Q: The target is a flavin reductase family protein from Chloroflexota: MDSQVFKNIMSRWLTGISVITTNYEGEIQGFTANSFASVSIDPFLISMSVGKTLYAGDLIQKSGTFAINILTKDQAEWGKLFAGFYSDRENRFENIVYSTTKSGNPILPGVFAWMDCRIYQTVDVGASTLILGEVTDGSFSVEGEPLAYFHRQWGHFVADE
The starting minibinder is: MVDLADFLDDDLGDFAETLAYFAKKLIEEYGDPEEAAEEFREQAEEAIENGYDFADGAEEAIKEYLEKVKDAKDLDEIIKRIRR

The predicted pose of the binder on its target:
């Protein structure tokens, strides 16, 4: 199977968008992810796939912790910023007044939901590392709509009536 | 041969880090820093021309990174500029 076929198949899978953040000895990093999934409720586990090219992935493994910032439909600019779409941004956090979790991980202001995680297990899956995180803290907004990603486009969800 | 297309599997992630990693792999392959830098630029231009299926806005990002490194003399300088 051609990799282009695989990418086209996956582009038809609707996802949310999150910014993953971590802190290791005062160095903070973040990147955009759309591979996040719920795995278990006992213990509380999530999964994400992190490409081995990402420096932030190495930092997460050193830290042993990370946070998931689930974005609202009005936060696409952060999704693009942490995905590296703006080439002139040396410090992506410089204009964001973030809070921190007990683990020291940045939480972006006004996100739809967030979770703080410790690494439960990692699995080497070739070009990526599959990370299972155990959720240790979190919060959510009762208002708002998720930022959606579908067919390589940034959008929002409209429920059927 | 190192091919940029092999590093563009992820829909999202961190595009600057993906490009920097590709550049580091080119250093290993070419040995000559100036040839490696030219190969980096050629493959980035090819990705733009072929209309790779990137996230909306990613093509413009590649153009911005390419402009940033158009006169860089070697891959070490390219990597520095991408991460700045």
């Amino acid at each position: 199977m051609d990799s282009q076929v695989f990418k086209n198949i996956m582009s038809r899978w609707l996802t949310g968008i999150s910014v993953i953040t971590t802190n290791y000895e005062g160095e903070i990093q973040g990147f955009t992810a759309n591979s996040f999934a719920s795995v278990s409720i006992d213990p509380f586990l999530i999964s994400m796939s992190v490409g081995k090219t990402l420096y932030a992935g190495d930092l997460i493994q050193k830290s042993g912790t990370f946070a998931i910032n689930i974005l609202t439909k009005d936060q696409a600019e952060w999704g693009k910023l942490f995905a590296g779409f703006y080439s002139d941004r040396e410090n992506r956090f410089e204009n964001i007044v973030y809070s921190t979790t007990k683990s020291g991980n940045p939480i972006l202001p006004g996100v739809f939901a967030w979770m703080d995680c410790r690494i439960y297990q990692t699995v080497d899956v070739g070009a990526s590392t599959l990370i299972l995180g155990e959720v240790t803290d979190g919060s959510f907004s009762v208002e708002g709509e998720p930022l959606a990603y579908f067919h390589r486009q940034w959008g929002h969800f409209v429920a059927d009536e | 041969m190192v091919d940029l297309a092999d590093f563009l599997d992820d829909d999202l992630g961190d595009f600057a880090e993906t490009l920097a990693y590709f550049a580091k792999k080119l250093i290993e392959e070419y040995g000559d820093p100036e040839e490696a830098a030219e190969e980096f630029r050629e493959q980035a231009e090819e990705a733009i021309e072929n209309g790779y299926d990137f996230a909306d806005g990613a093509e413009e990002a590649i153009k911005e990174y390419l402009e940033k490194v158009k006169d860089a003399k070697d891959l070490d300088e390219i990597i520095k500029r991408i991460r700045r």

A: All structures and effects here are computed, not measured, and come from comparing predicted interfaces.

Q: What does Leu12→Ile + Lys68→Arg do to the binder?

A: The variant is expected to be a weaker binder. Ile12 keeps leucine's packing against target Thr32, Asn34, Tyr149 and Trp154 and adds a backbone hydrogen bond to Asn34, while Arg68 engages target Ser87 more fully. Binder Phe15 loses its packing on target Gly84, but otherwise the contacts do little to explain the decline.

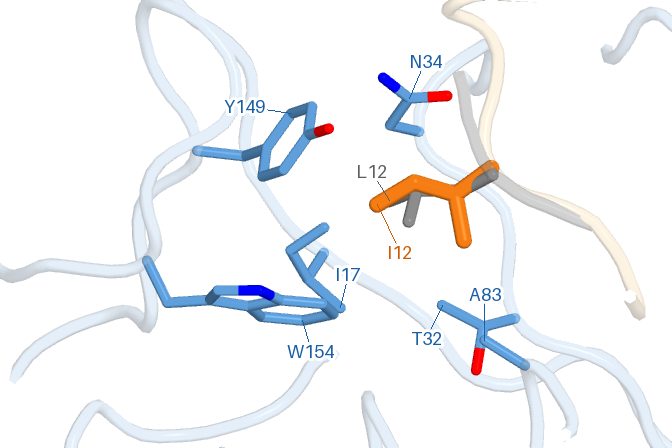
Leu12→Ile is shown near target Thr32, Asn34 and Trp154, with the old side chain gray, the new one orange and target residues blue. Dashes in these pictures mark polar contacts in a single prediction; the description keeps to bonds found in a majority of the models.

Q: What about Tyr65→His + Lys68→Thr?

A: By the model, binding is less likely. His65 preserves tyrosine's contacts with target Gly84 and Ser87, but Thr68 loses lysine's hydrogen bond to the Ser87 backbone, probably because threonine is too short to reach.

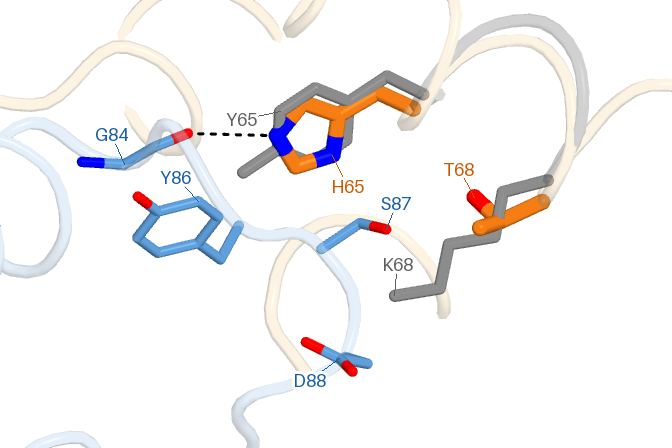
Tyr65→His + Lys68→Thr is shown beside target Gly84 and Ser87.

Q: And Ala55→Gln + Ala61→His?

A: This variant is far less likely to bind, by the model, which cannot place it reliably. Binder Ala55, in a loop, rests against target Tyr149, and Ala61, in helix 3, against target Phe85. Larger side chains may crowd these spots, though either replacement could be responsible.

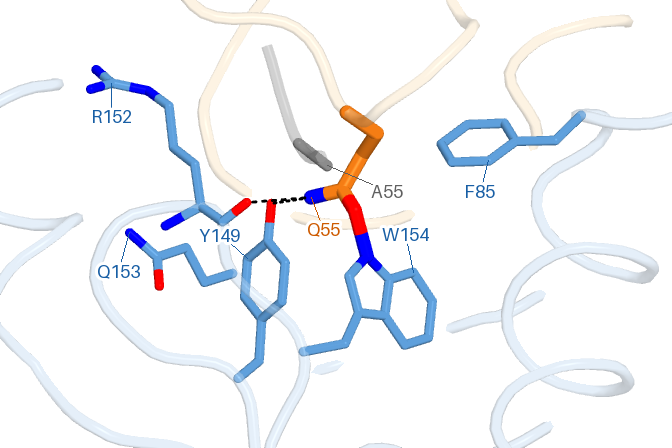
Ala55→Gln is shown near target Phe85, Tyr149 and Arg152.

Q: How does Phe15→Trp + Asp56→Trp fare?

A: A weaker binder is expected. Trp15 keeps the backbone hydrogen bond with target Ala83 but shifts its packing from Gly84 to Phe85. Trp56 loses aspartate's backbone hydrogen bonds to target Arg152 and Trp154, and binder Asp53 and Ala55 lose packing too, suggesting that the bulky ring displaces this loop.

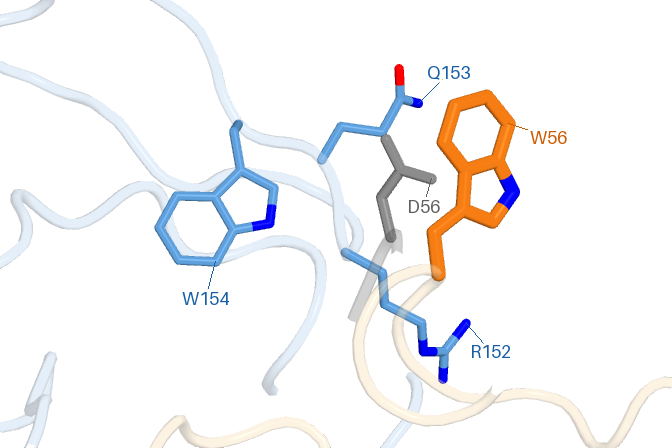
Asp56→Trp appears with target Arg152, Gln153 and Trp154.

Q: What happens with Leu12→His + Asp14→Asn?

A: The model makes binding far less likely and finds no dependable arrangement. The replacements remove the leucine nestled against target Tyr149 and Trp154 and the charge that pairs with target Arg92. Either loss could unseat the binder's first loop.

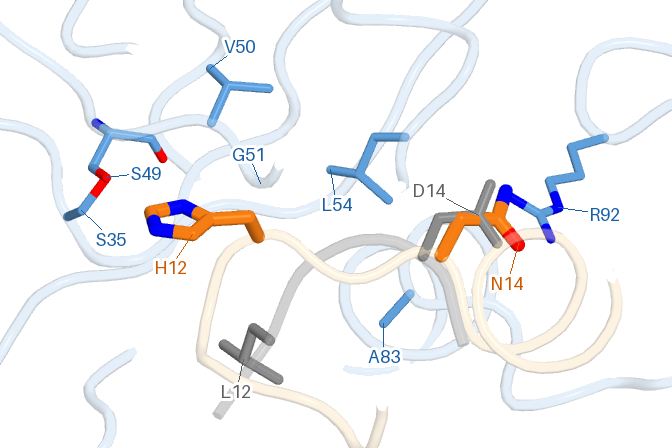
Leu12→His + Asp14→Asn is overlaid on the earlier design's pose, near target Ser49, Leu54 and Arg92.

Q: And Leu12→Ser + Ala61→Leu?

A: It is expected to be a much weaker binder, and its placement is uncertain. Small, polar serine probably cannot fill leucine's space, while Leu61 may crowd target Phe85. The two effects cannot be separated.

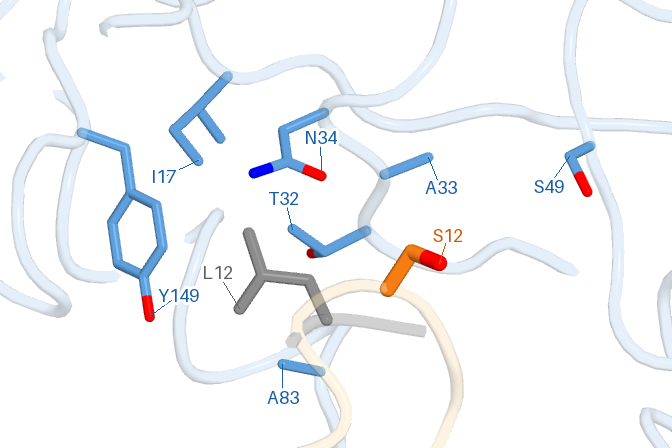
Leu12→Ser is shown among target Ile17, Thr32, Asn34 and Tyr149.

Q: What does Asp11→Asn + Tyr65→Gln do?

A: It leaves the design less likely to bind, by the model. Binder residue 11 only grazes target Asn34 in either form. Gln65 still lies against target Ser87 but loses tyrosine's hydrogen bond to the Gly84 backbone, the likelier cause.

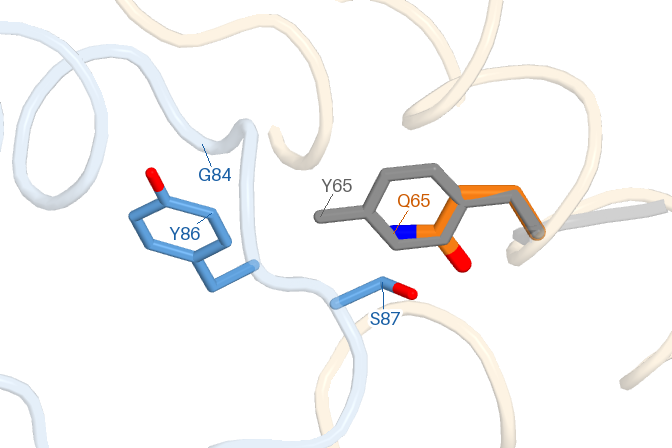
Tyr65→Gln appears beside target Gly84, Tyr86 and Ser87.

Q: How about Asp14→Ala + Phe15→Ser?

A: A far weaker binder is expected, with no trustworthy bound structure. Alanine cannot form aspartate's salt bridge with target Arg92, and serine lacks the nonpolar bulk that covers target Gly84. Both losses may contribute.

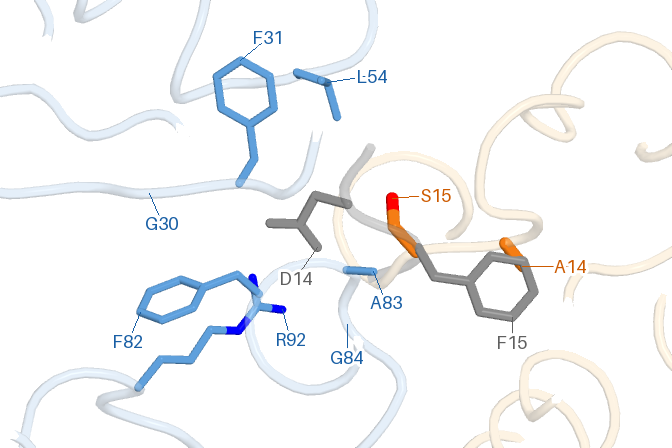
Asp14→Ala + Phe15→Ser is overlaid on the earlier design's pose, near target Ala83, Gly84 and Arg92.

Q: And Phe15→Leu + Asp56→Glu?

A: This variant is expected to be a stronger binder and replaces the starting design as the current lead. Leu15, in helix 1, retains the contacts with target Ala83 and Gly84. Glu56 keeps the backbone hydrogen bonds to target Arg152 and Trp154 and adds packing on Trp154. Its extra methylene may help, even as binder Asp53 loses some contact with Arg152, but neither replacement is tested alone.

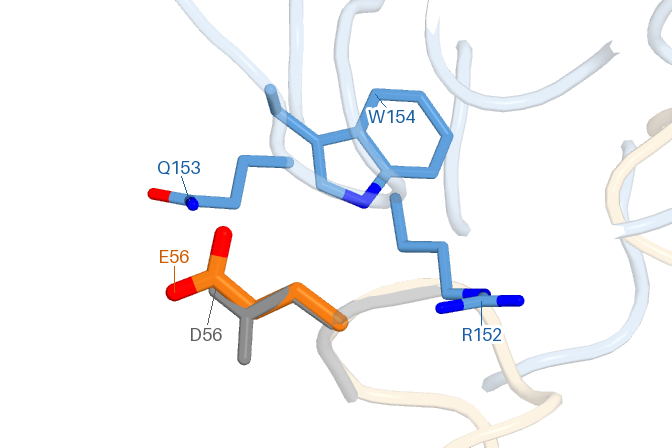
Asp56→Glu is shown with target Arg152, Gln153 and Trp154.

Q: What comes of Ala58→Gly + Glu64→Ala?

A: Binding is about as likely as before, by the model, so the current lead stays. Helix 3 gives up Ala58's packing on target Phe85 and Glu64's hydrogen bond to target Ser87, and binder Leu12 slips off target Ile17. These contacts seem to contribute little here.

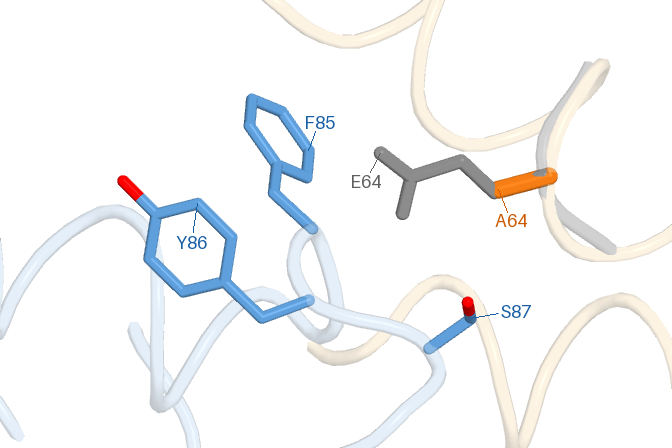
Glu64→Ala appears near target Phe85, Tyr86 and Ser87.

Q: What about Leu8→Gly + Asp14→Glu?

A: The variant is expected to be a much weaker binder. Gly8 keeps the backbone hydrogen bond to target Lys7, and Glu14 retains the salt bridge with target Arg92 while also reaching Leu54, Ala83, Gly84 and Arg89. However, binder Gly13 loses its backbone pairing with target Thr32. The longer acid or the flexible glycine may disturb the loop enough to outweigh the new contacts.

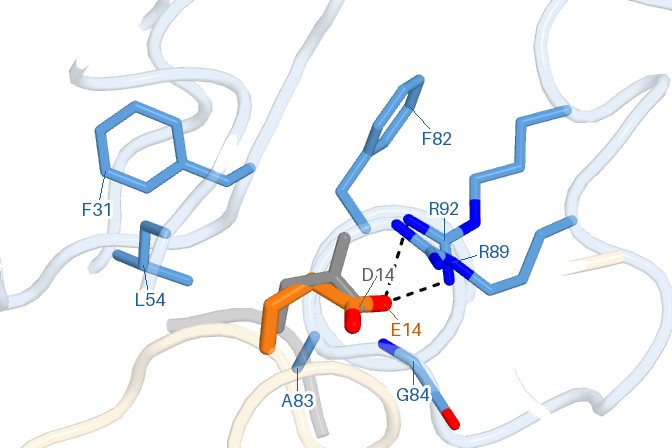
Asp14→Glu is shown among target Leu54, Ala83, Arg89 and Arg92.

Q: And Thr18→Ser + Tyr65→His?

A: By the model, it is far less likely to bind. His65 again keeps tyrosine's contacts, but Ser18 loses threonine's hydrogen bond to target Thr53, and binder Asp9, Asp10 and Leu15 lose packing. Threonine's methyl group may help orient its hydroxyl, although histidine could share the blame.

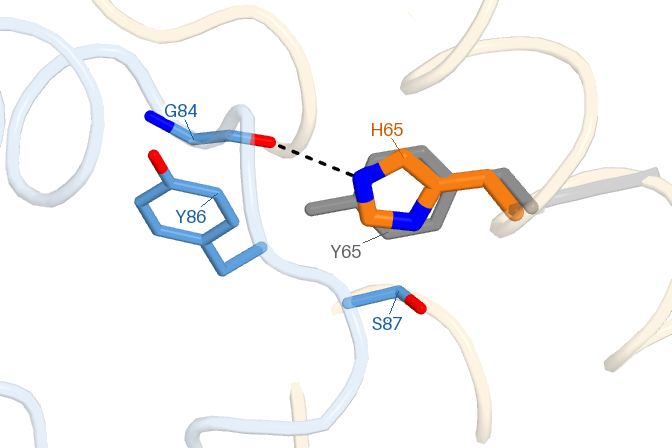
Tyr65→His appears beside target Gly84, Tyr86 and Ser87.

Q: How does Ala16→Glu + Tyr52→Ser compare?

A: Expected binding is essentially unchanged, and neither replacement is kept. Binder residue 16 stays at the fringe of target Gly84 and Arg92. Ser52 loses a backbone hydrogen bond to target Arg152 while binder Asp53 gains one, which may compensate.

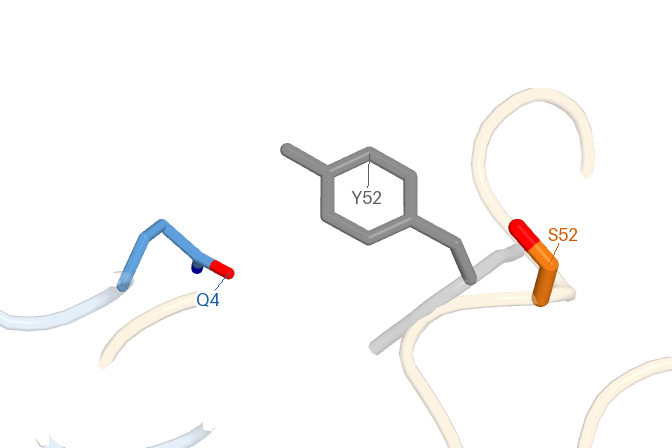
Tyr52→Ser is shown with target Gln4.

Q: What happens with Ala5→Glu + Ala55→Pro?

A: The model finds this variant more likely to bind, making it the current lead. Glu5 keeps the backbone hydrogen bond to target Lys7, while Pro55 stays on target Phe85 but leaves Tyr149. Binder Asp53 regains packing and a backbone hydrogen bond with target Arg152, and binder Asp10 shifts its packing from Arg152 to target Met10. Proline may stiffen its loop in a useful shape, though Glu5 could also contribute.

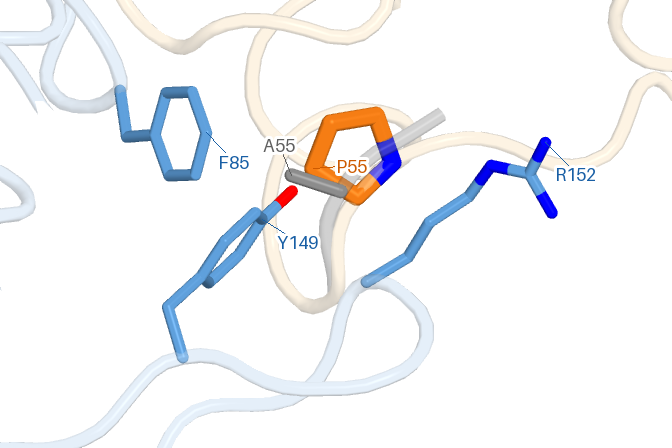
Ala55→Pro appears near target Phe85, Tyr149 and Arg152.

Q: And Asp11→Asn + Ala16→Gln?

A: A stronger binder is expected, so both replacements join the current lead. Asn11 settles against target Asn34, which aspartate only brushes, while Gln16 remains peripheral. Binder Thr18 gains a hydrogen bond to target Thr53, although binder Asp10 loses contacts with target Ser11 and Arg152. Asn11 also appears in the earlier setback with Gln65, so its partner replacement or the surrounding design evidently matters.

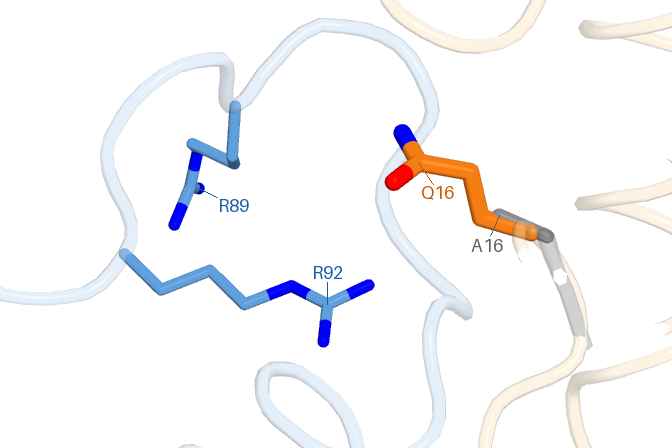
Ala16→Gln is shown near target Arg89 and Arg92.

Q: What does Tyr65→Ser + Lys68→Arg do?

A: Binding becomes less likely, by the model. Ser65 loses tyrosine's hold on target Gly84 and Ser87, and Arg68 bonds to the Ser87 side chain instead of its backbone. Binder Gln16 picks up contacts there, but binder Leu12, Leu15 and Thr18 each lose some elsewhere. Serine is probably too short to stand in for tyrosine.

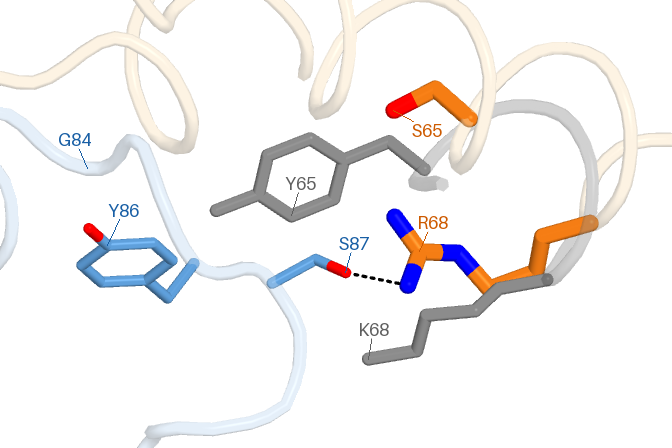
Tyr65→Ser + Lys68→Arg appears beside target Gly84, Tyr86 and Ser87.

Q: How about Pro55→Glu + Lys68→Leu?

A: It is expected to be a far weaker binder. Glu55 touches target Tyr149 and Arg152 as well as Phe85, but lacks proline's rigidity. Leucine's side chain cannot donate lysine's hydrogen bond to target Ser87, and binder Leu15 lifts off target Gly84. A looser loop or the lost bond may explain the drop.

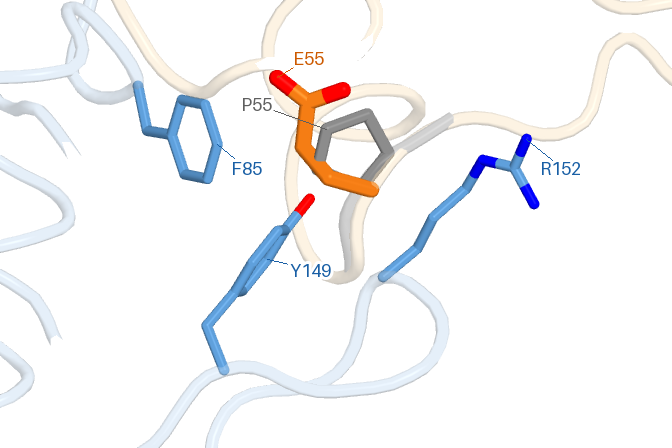
Pro55→Glu is shown with target Phe85, Tyr149 and Arg152.

Q: And Glu5→Lys + Leu12→Gln?

A: This variant is much less likely to bind, by the model. Lys5 keeps the backbone hydrogen bond to target Lys7, though it brings a like charge nearby. Gln12 abandons leucine's pocket for target Ala33, Ser49, Val50 and Gly51. Its new hydrogen bonds probably cannot repay the lost hydrophobic packing.

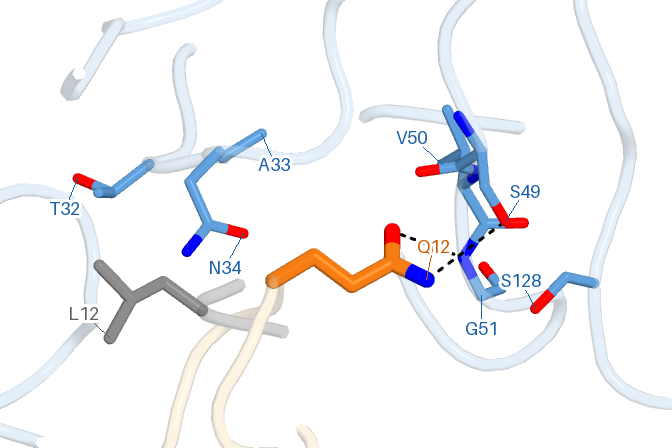
Leu12→Gln appears among target Ala33, Ser49, Val50 and Gly51.

Q: Which design comes out best overall?

A: The one carrying Ala5→Glu + Asp11→Asn + Phe15→Leu + Ala16→Gln + Ala55→Pro + Asp56→Glu. It is expected to be a far stronger binder than the start, and its interface is predicted with confidence.
Its sequence is: MVDLEDFLDDNLGDLQETLAYFAKKLIEEYGDPEEAAEEFREQAEEAIENGYDFPEGAEEAIKEYLEKVKDAKDLDEIIKRIRR

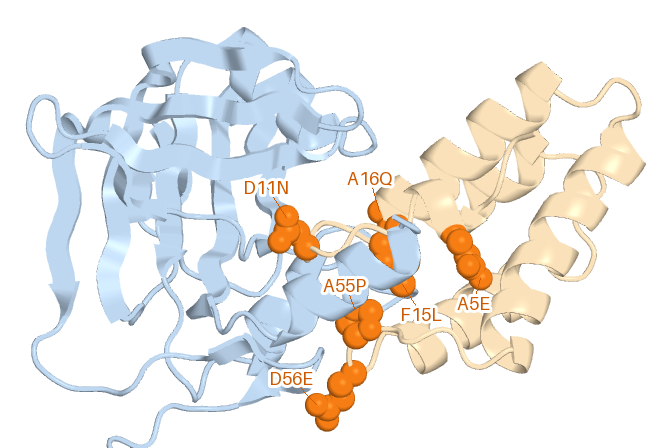
The final complex shows the target in pale blue and the binder in pale orange, with side chains that differ from the start as orange spheres.

Q: What does this target want from a binder?

A: The predictions favor a first loop with Leu12 in the pocket formed by target Ile17, Thr32, Asn34, Tyr149 and Trp154, Gly13 paired with the target's Thr32 backbone, and the short acid Asp14 facing target Arg92. In helix 1, they favor Leu15 against target Gly84 and Phe85, and Thr18 bonded to target Thr53.

The later loop does best with Asp53 at target Arg152, Pro55 on target Phe85 and Glu56 along target Trp154. In helix 3, the predictions favor a small Ala61, with Tyr65 and Lys68 reaching the target backbone at Gly84 and Ser87. Binder positions 16, 52, 58 and 64 appear more tolerant.

Since the replacements come in pairs, these individual preferences are inferences. The predictions argue against polar residues at binder position 12, a bulky ring at 56, larger side chains at 61 and shorter ones at 65 or 68. They also disfavor gaining contacts at the cost of the Leu12 packing or the Gly13 backbone pairing.